# Substitutions in an antibody Fv against an Inhella DUF1840 protein

The target is a DUF1840 domain-containing protein from Inhella.

Target sequence: MLTVFRSKAGADVLMVSAHAKALLEAMGREPAPQGVFRGPQLAEALANWAQWVPPPPAEAAPEETEDESPVTGLRQRAWPVCELLRRAQAQGVDVVWLPA

Starting Fv, with heavy and light chains each numbered sequentially: VH: QVHLVQSGAEVKKPGASVKVSCKASGYTFTKYAIHWVRQAPGQRLEWMGWIVPKLGITRYSQKFQDRVTITRDTSASTAYMELSSLRSEDTAVYYCALSRIDDDSLTLDIWGQGTMVTVSS VL: DIVMTQSPDSLAVSLGERATINCKSSQNLFDSVLQKNYLAWYQQKPGQPPKLLFYWASTRASGVPDRFSGSGSGTDFTLTISSLQAEDVAVYYCHQSYNWDWTFGGGTKVEIK

Folding the sequences together gives this model.
Amino acid sequence: MLTVFRSKAGADVLMVSAHAKALLEAMGREPAPQGVFRGPQLAEALANWAQWVPPPPAEAAPEETEDESPVTGLRQRAWPVCELLRRAQAQGVDVVWLPA
Amino acid sequence: QVHLVQSGAEVKKPGASVKVSCKASGYTFTKYAIHWVRQAPGQRLEWMGWIVPKLGITRYSQKFQDRVTITRDTSASTAYMELSSLRSEDTAVYYCALSRIDDDSLTLDIWGQGTMVTVSS
Amino acid sequence: DIVMTQSPDSLAVSLGERATINCKSSQNLFDSVLQKNYLAWYQQKPGQPPKLLFYWASTRASGVPDRFSGSGSGTDFTLTISSLQAEDVAVYYCHQSYNWDWTFGGGTKVEIK
């Protein structure tokens, strides 16, 4: 299942919905199928992300792991969304997320 | 109980600057964006800008962006608004007000008492 | 800039009668993602800061009497006081937080006739 991040500030960014949920939580937002970063909310999200520290990795994860916990590698996966947020803040426009 | 207390009235001459303070208590300072809104006598409310305290990120109204600076001191739970190059039409009551960052309504639900700034020659 | 236009500029209403205040925005305030209008109403009594009455056009803020109601969507909004009381004498402002340059309406002064 995919989530799209959309703004007038740039191209749509697609993300697996489990990863989008982890990113929204790291940004201090209650996860929901859709929502808006507007004004102070966008600024707060970037501030929370700048201060985000990933939790320690789970140690006993056996498994065939193409697909690790949603927070593993989140900084790499979040980069296009964070860039969209930074551009949107600079331009004073919203970023929305919704099911794709 | 959340409340905001602003600094006292100011009388300034044209060309000067004014800095108004807004001290918050009864809440976690970083849960709110702090806004500044002014009202000239008999005129409408005008939004001037906001600050998000965590990193001091600001947004200013296009009308005021070249003359207004909003800052905060998190350790003092205080926000400040400085307006430079004052003119007689800047005579107004200046309010600080709060919007909850975690609430999508983005409304100003808590207001300071206002600070009268008079600009006269 | 989103221009907020209120009408009338002032109105006089007898005690117990209905007062109706209109607000028009120059742009659509409906956000399809949240399914909400970014329109709020504020009451300001003389010598006091504004007080939030409604948000999302029709959602009553805490402590606001039932005689107040908010309605409308898109570009046209209404604040109604069903039975005017003496304490309702004030200036009423609509406000948009739809874009990042927030604006208020010009205000509607409500007086007792």

All structures here are computed models, and every binding outcome is a prediction drawn from them, not a measurement.

## Round 1

Heavy I101V/L106W with light L34R/W100H is predicted to destabilize the complex severely. In the starting design, light W100 lies against target R38, G39, L42, Q89, G92 and V93 and hydrogen-bonds to D94. Histidine probably covers less of that surface, but the variant has no reliable pose, and the other substitutions also alter packing residues.

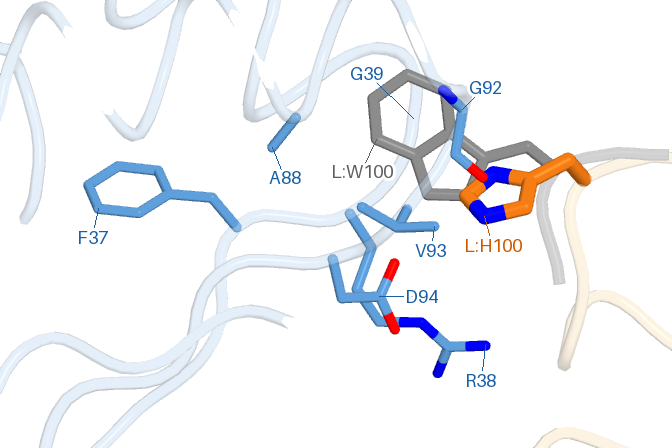
Light W100H near target R38, G39 and D94, with the old side chain gray, the new one orange and target residues blue. Dashes in these pictures mark polar contacts in a single prediction; the text follows the consensus of the predictions, so the two can differ.

## Round 2

Heavy W50F with light W100P is also predicted to destabilize the complex greatly. Heavy W50 rests on target G39, P40 and A43, beside the patch under light W100. The variant cannot be placed confidently, though shrinking both tryptophans plausibly strips away much of the buried surface.

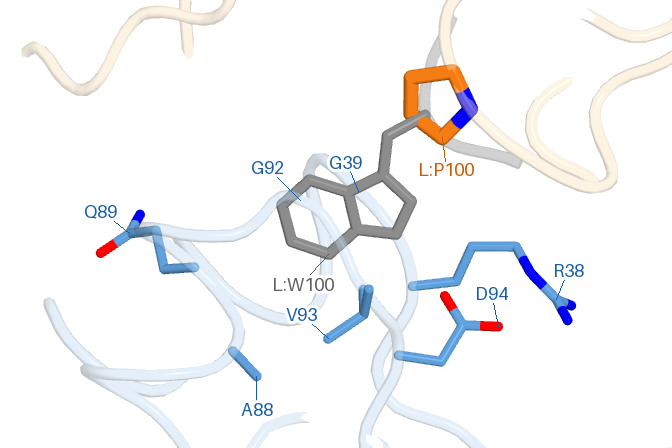
Light W100P, overlaid on the earlier pose, near target R38, G39 and D94.

## Round 3

Heavy R59K/I101Y with light L34W/Y98A is predicted to destabilize the complex. Beforehand, heavy I101 meets target P40 and E44, light L34 meets target V36, and light Y98 makes a backbone hydrogen bond to target R38. The new aromatic rings may crowd their sites, but no dependable pose confirms this.

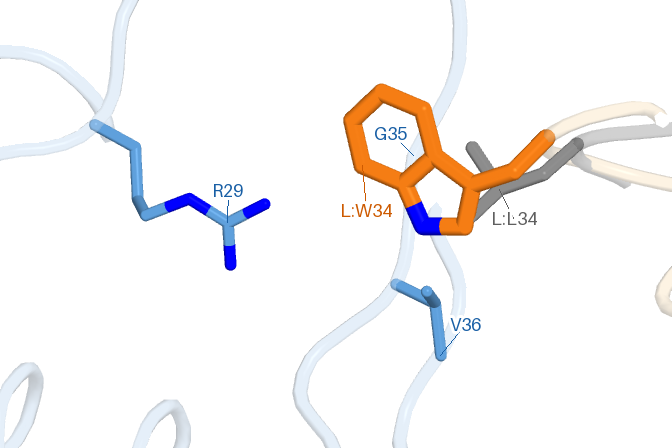
Light L34W near target R29, G35 and V36.

## Round 4

For heavy H35I/K54N with light Y38K, the prediction is a destabilized complex. Asparagine cannot reproduce the salt bridge from heavy K54 to target E44. Light Y38 leans on and hydrogen-bonds to target R38, so lysine there may bring like charges together. The new geometry is uncertain.

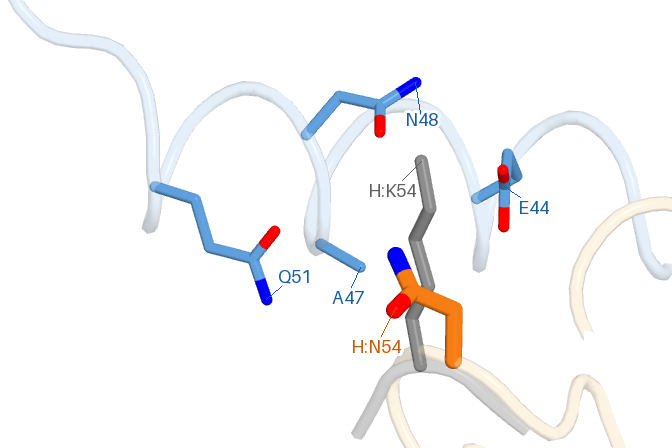
Heavy K54N, overlaid on the earlier pose, near target E44, A47 and N48.

## Round 5

Heavy W50Y/V52Y with light D31V/W100L is predicted to destabilize the complex sharply. Both interface tryptophans go, as does the charge pairing light D31 with target R38. Tyrosine may also be too large where heavy V52 meets target P40, A43 and E44. No trustworthy pose emerges, and these causes cannot be separated.

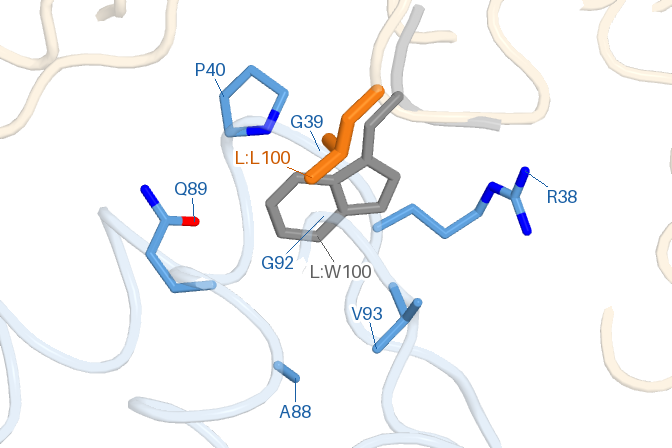
Light W100L near target R38, G39, Q89 and V93.

## Round 6

Heavy R59G/I101K/D104S with light W100M destabilizes the complex in the prediction, so the starting design remains the best design so far. Serine lacks the charge that pairs heavy D104 with target R29, and methionine cannot donate the hydrogen bond from light W100 to target D94. Either loss could matter, although the variant's contacts are unresolved.

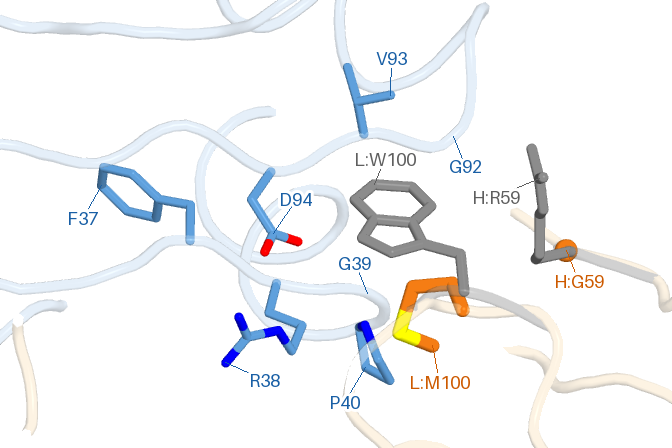
Light W100M and heavy R59G, overlaid on the earlier pose, near target R38, G92 and D94.

## Round 7

Heavy P53G/S99P/S105A with light V33D is predicted to stabilize the complex, and all four are carried forward. The substituted heavy residues make little or no target contact. Light D33 keeps a backbone hydrogen bond to target Q34 but loses valine's packing.

Elsewhere, heavy H35 and L106 replace heavy A33 and V52 against target P40. Target E44 gains a backbone hydrogen bond with heavy A33 and loses its salt bridge to heavy K54. Removing one proline and adding another may reshape the loops, but no single substitution can take the credit.

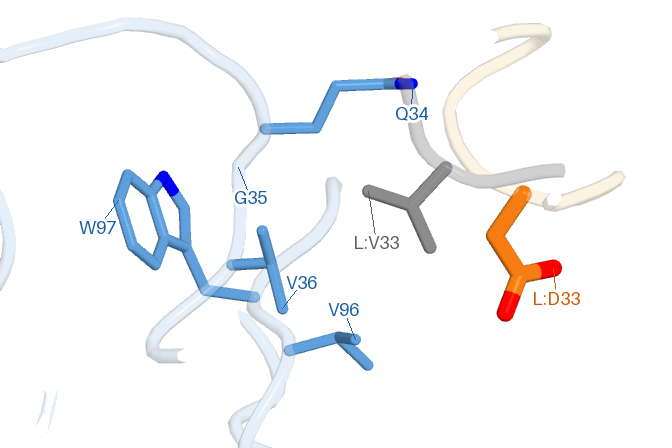
Light V33D near target Q34, G35, V36 and V96.

## Round 8

Relative to the round 7 design, heavy A33N/W50F/L106N is predicted to destabilize the complex strongly. Heavy W50 and L106 both touch target P40, with the leucine also reaching target R38 and Q41. No firm pose results, but a smaller ring and two polar amides plausibly suit the nonpolar proline less well.

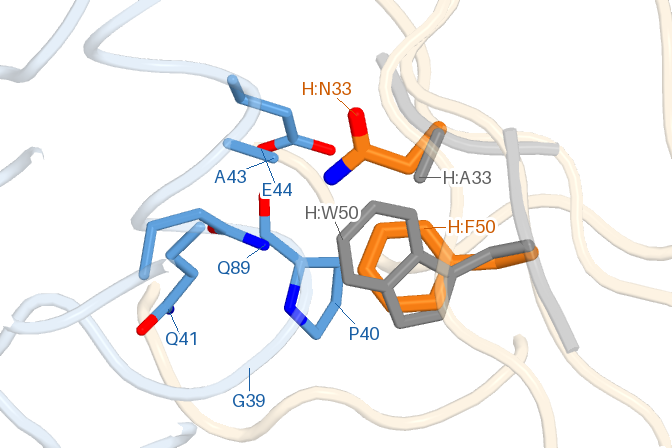
Heavy W50F/A33N, overlaid on the earlier pose, near target P40, A43 and E44.

## Round 9

Light D31N/Y98F is predicted to stabilize the complex and gives the best design so far. Light N31 gives up the salt bridge to target R38 and only grazes target V96, while light F98 retains the backbone hydrogen bond to that arginine.

Heavy A33 and V52 return to target P40 as heavy H35 withdraws, heavy D104 settles against target V36, and light D33 loses its bond to target Q34. The rearranged packing may outweigh the lost polar contacts.

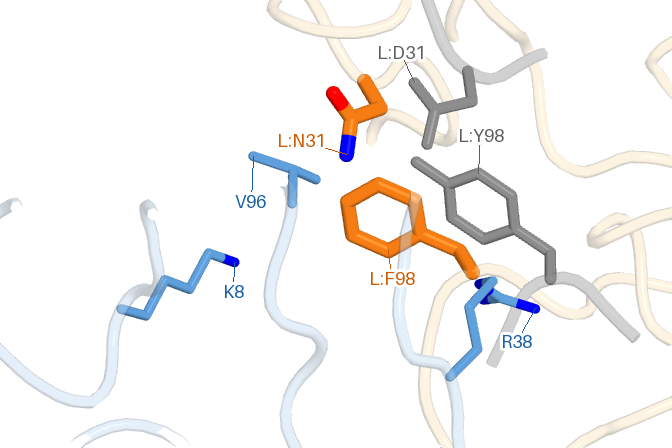
Light D31N/Y98F near target K8, R38 and V96.

## Round 10

Light L34F/Y38S is predicted to destabilize the complex. Light F34 keeps target V36 and trades target V96 for R38, which the short light S38 now hardly reaches. Heavy D104 gains a backbone hydrogen bond to target R38 but loses its contacts with target R29 and V36. Phenylalanine apparently does not make up for the missing tyrosine ring.

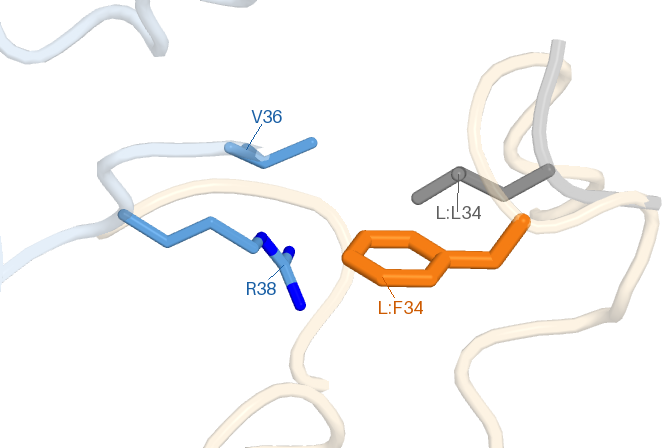
Light L34F near target V36 and R38, with the old binder overlaid on the new pose.

## Round 11

With heavy G53Q/L55T/L106R and light S97G, a large destabilization is predicted. In the best design so far, backbone hydrogen bonds link heavy G53 to target E44 and light S97 to target R38. Heavy L106 also lies against that arginine, so a positive charge there may be repelled, though the variant's placement is unclear.

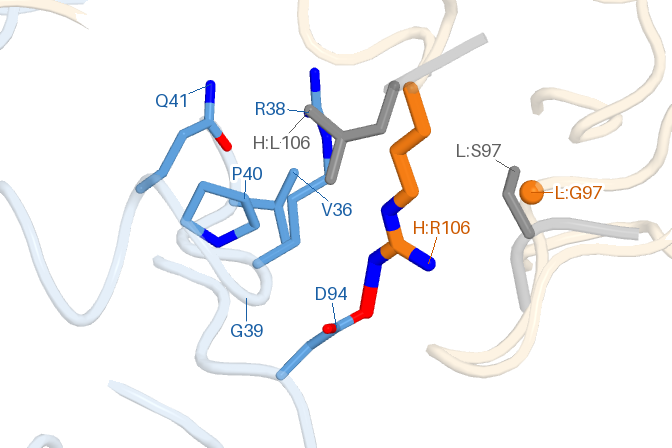
Heavy L106R and light S97G near target R38, P40 and Q41.

## Round 12

Heavy V52P/D104E with light D33P/F98L is predicted to destabilize the complex severely. In the round 9 design, light D33 forms a salt bridge with target R6 and touches target V96 and L98. Proline removes that charge, and both new prolines could distort their loops. There is no reliable pose to check this against.

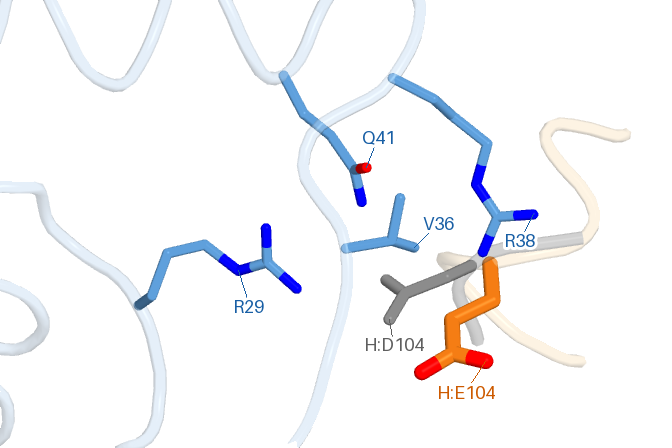
Heavy D104E near target R29, V36, R38 and Q41.

## Round 13

Heavy V52S/I57F with light L34D/F98E greatly destabilizes the complex in the prediction. Beforehand, heavy V52 and I57 cover target P40, E44 and A43 on a helix, while light L34 covers target V36 and V96. The new contacts are undetermined, but putting serine and two carboxylates at hydrophobic positions probably costs packing.

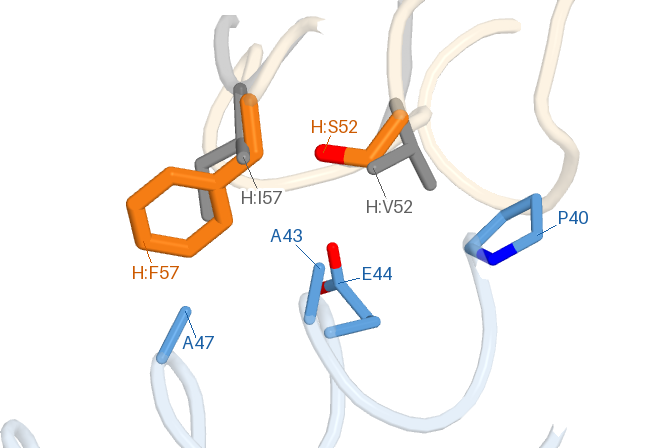
Heavy V52S/I57F, overlaid on the earlier pose, near target P40, A43 and E44.

## Round 14

Heavy I101D/D102N with light W102L is predicted to stabilize the complex, and all three are kept. Neither heavy position holds a steady target contact just before or after the change. Light W102 only brushes target P40, and leucine loses even that, while heavy L106 stops packing against target Q41. The contacts do not explain the gain.

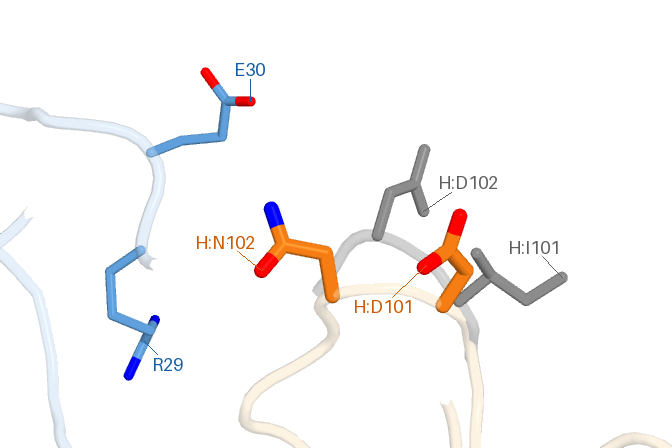
Heavy I101D/D102N with target R29 and E30.

## Round 15

Against the round 14 design, heavy D104G with light Y38P is predicted to destabilize the complex sharply. Heavy G104 keeps a backbone hydrogen bond to target R38 but loses packing against target V36, and light P38 scarcely reaches the arginine. Light D33 also loses target R6 and L98, suggesting that the disturbance spreads along its loop.

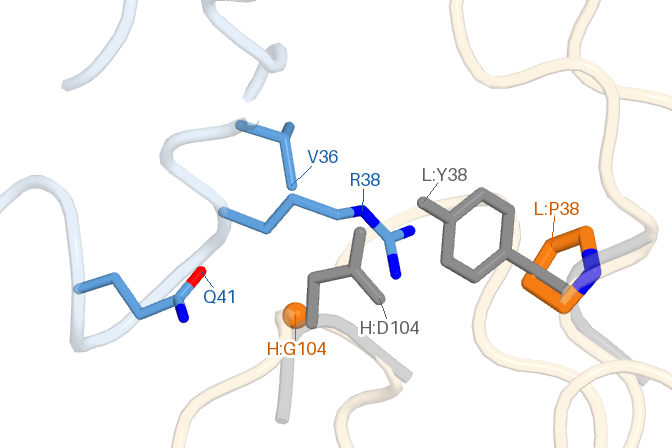
Heavy D104G and light Y38P near target V36, R38 and Q41.

## Round 16

Heavy D109G with light D101A is predicted to leave stability essentially unchanged and is not kept. Neither position steadily contacts the target in either form. Heavy A105 picks up target Q41 and light S97 gains a hydrogen bond to target R38, without evident benefit.

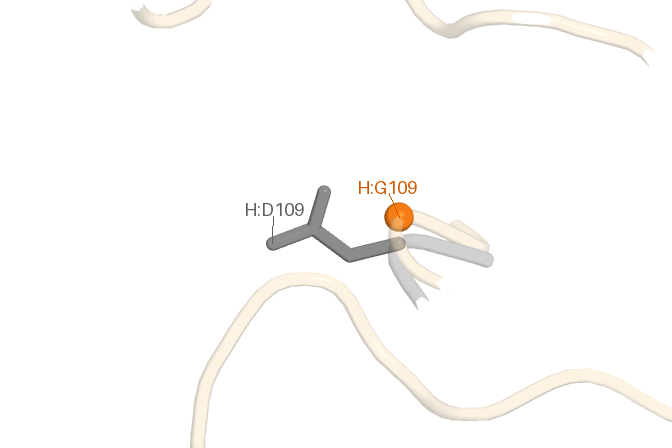
Heavy D109G, with no target residue close enough to be drawn.

## Round 17

Heavy A105T with light D33W/L34M/Y38E is predicted to destabilize the complex strongly. Light W33 keeps target V96 and L98 but forfeits the salt bridge to target R6, and light M34 loses most of leucine's packing. Light E38 forms a salt bridge with target R38 in place of tyrosine's packing, and heavy T105 reaches target P40. These gains apparently fail to cover the losses.

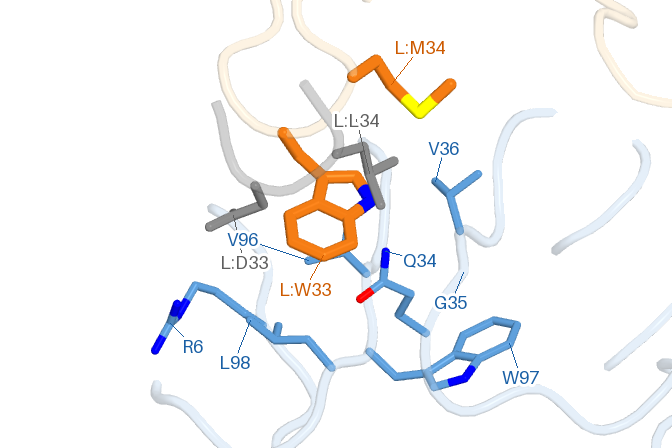
Light D33W/L34M near target R6, V36, V96 and L98.

## The final design and what the target favors

The overall best is the round 14 design, carrying heavy P53G/S99P/I101D/D102N/S105A and light D31N/V33D/Y98F/W102L. Its complex is predicted to be far more stable than the starting one, with moderate confidence in the modelled interface.

Final sequence: VH: QVHLVQSGAEVKKPGASVKVSCKASGYTFTKYAIHWVRQAPGQRLEWMGWIVGKLGITRYSQKFQDRVTITRDTSASTAYMELSSLRSEDTAVYYCALPRDNDDALTLDIWGQGTMVTVSS VL: DIVMTQSPDSLAVSLGERATINCKSSQNLFNSDLQKNYLAWYQQKPGQPPKLLFYWASTRASGVPDRFSGSGSGTDFTLTISSLQAEDVAVYYCHQSFNWDLTFGGGTKVEIK

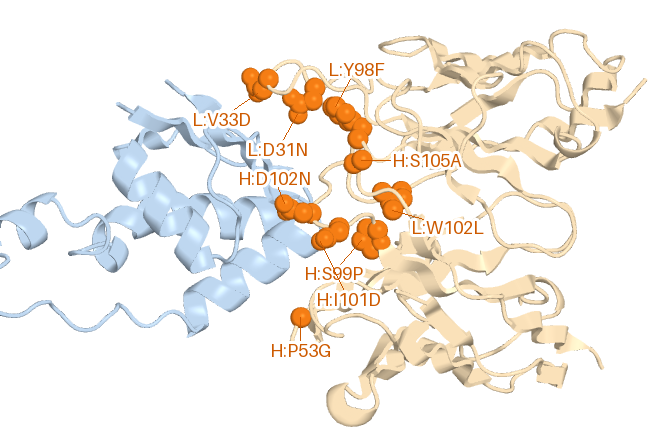
The whole final complex, with the target pale blue, the binder pale orange and side chains that differ from the start as orange spheres.

Every round combines substitutions, so preferences at single positions are inferences. The predictions favor tryptophan at light 100 and heavy 50, covering the surface around target G39 and P40. They also favor aliphatic packing: heavy V52 and I57 on the target helix, heavy L106 on target R38, and light L34 on target V36 and V96.

Target R38 appears best served by packing from light Y38 and by backbone hydrogen bonds with heavy D104 and light S97 and F98, while a salt bridge to it seems dispensable. The favored design keeps an aromatic ring at light 98 and places aspartate at light 33, opposite target R6.

The predicted gains come from sets that mostly alter peripheral residues or make conservative exchanges. The predictions disfavor sets that replace either interface tryptophan, remove the light Y38 ring, or put charged, polar or bulky groups at the aliphatic contacts.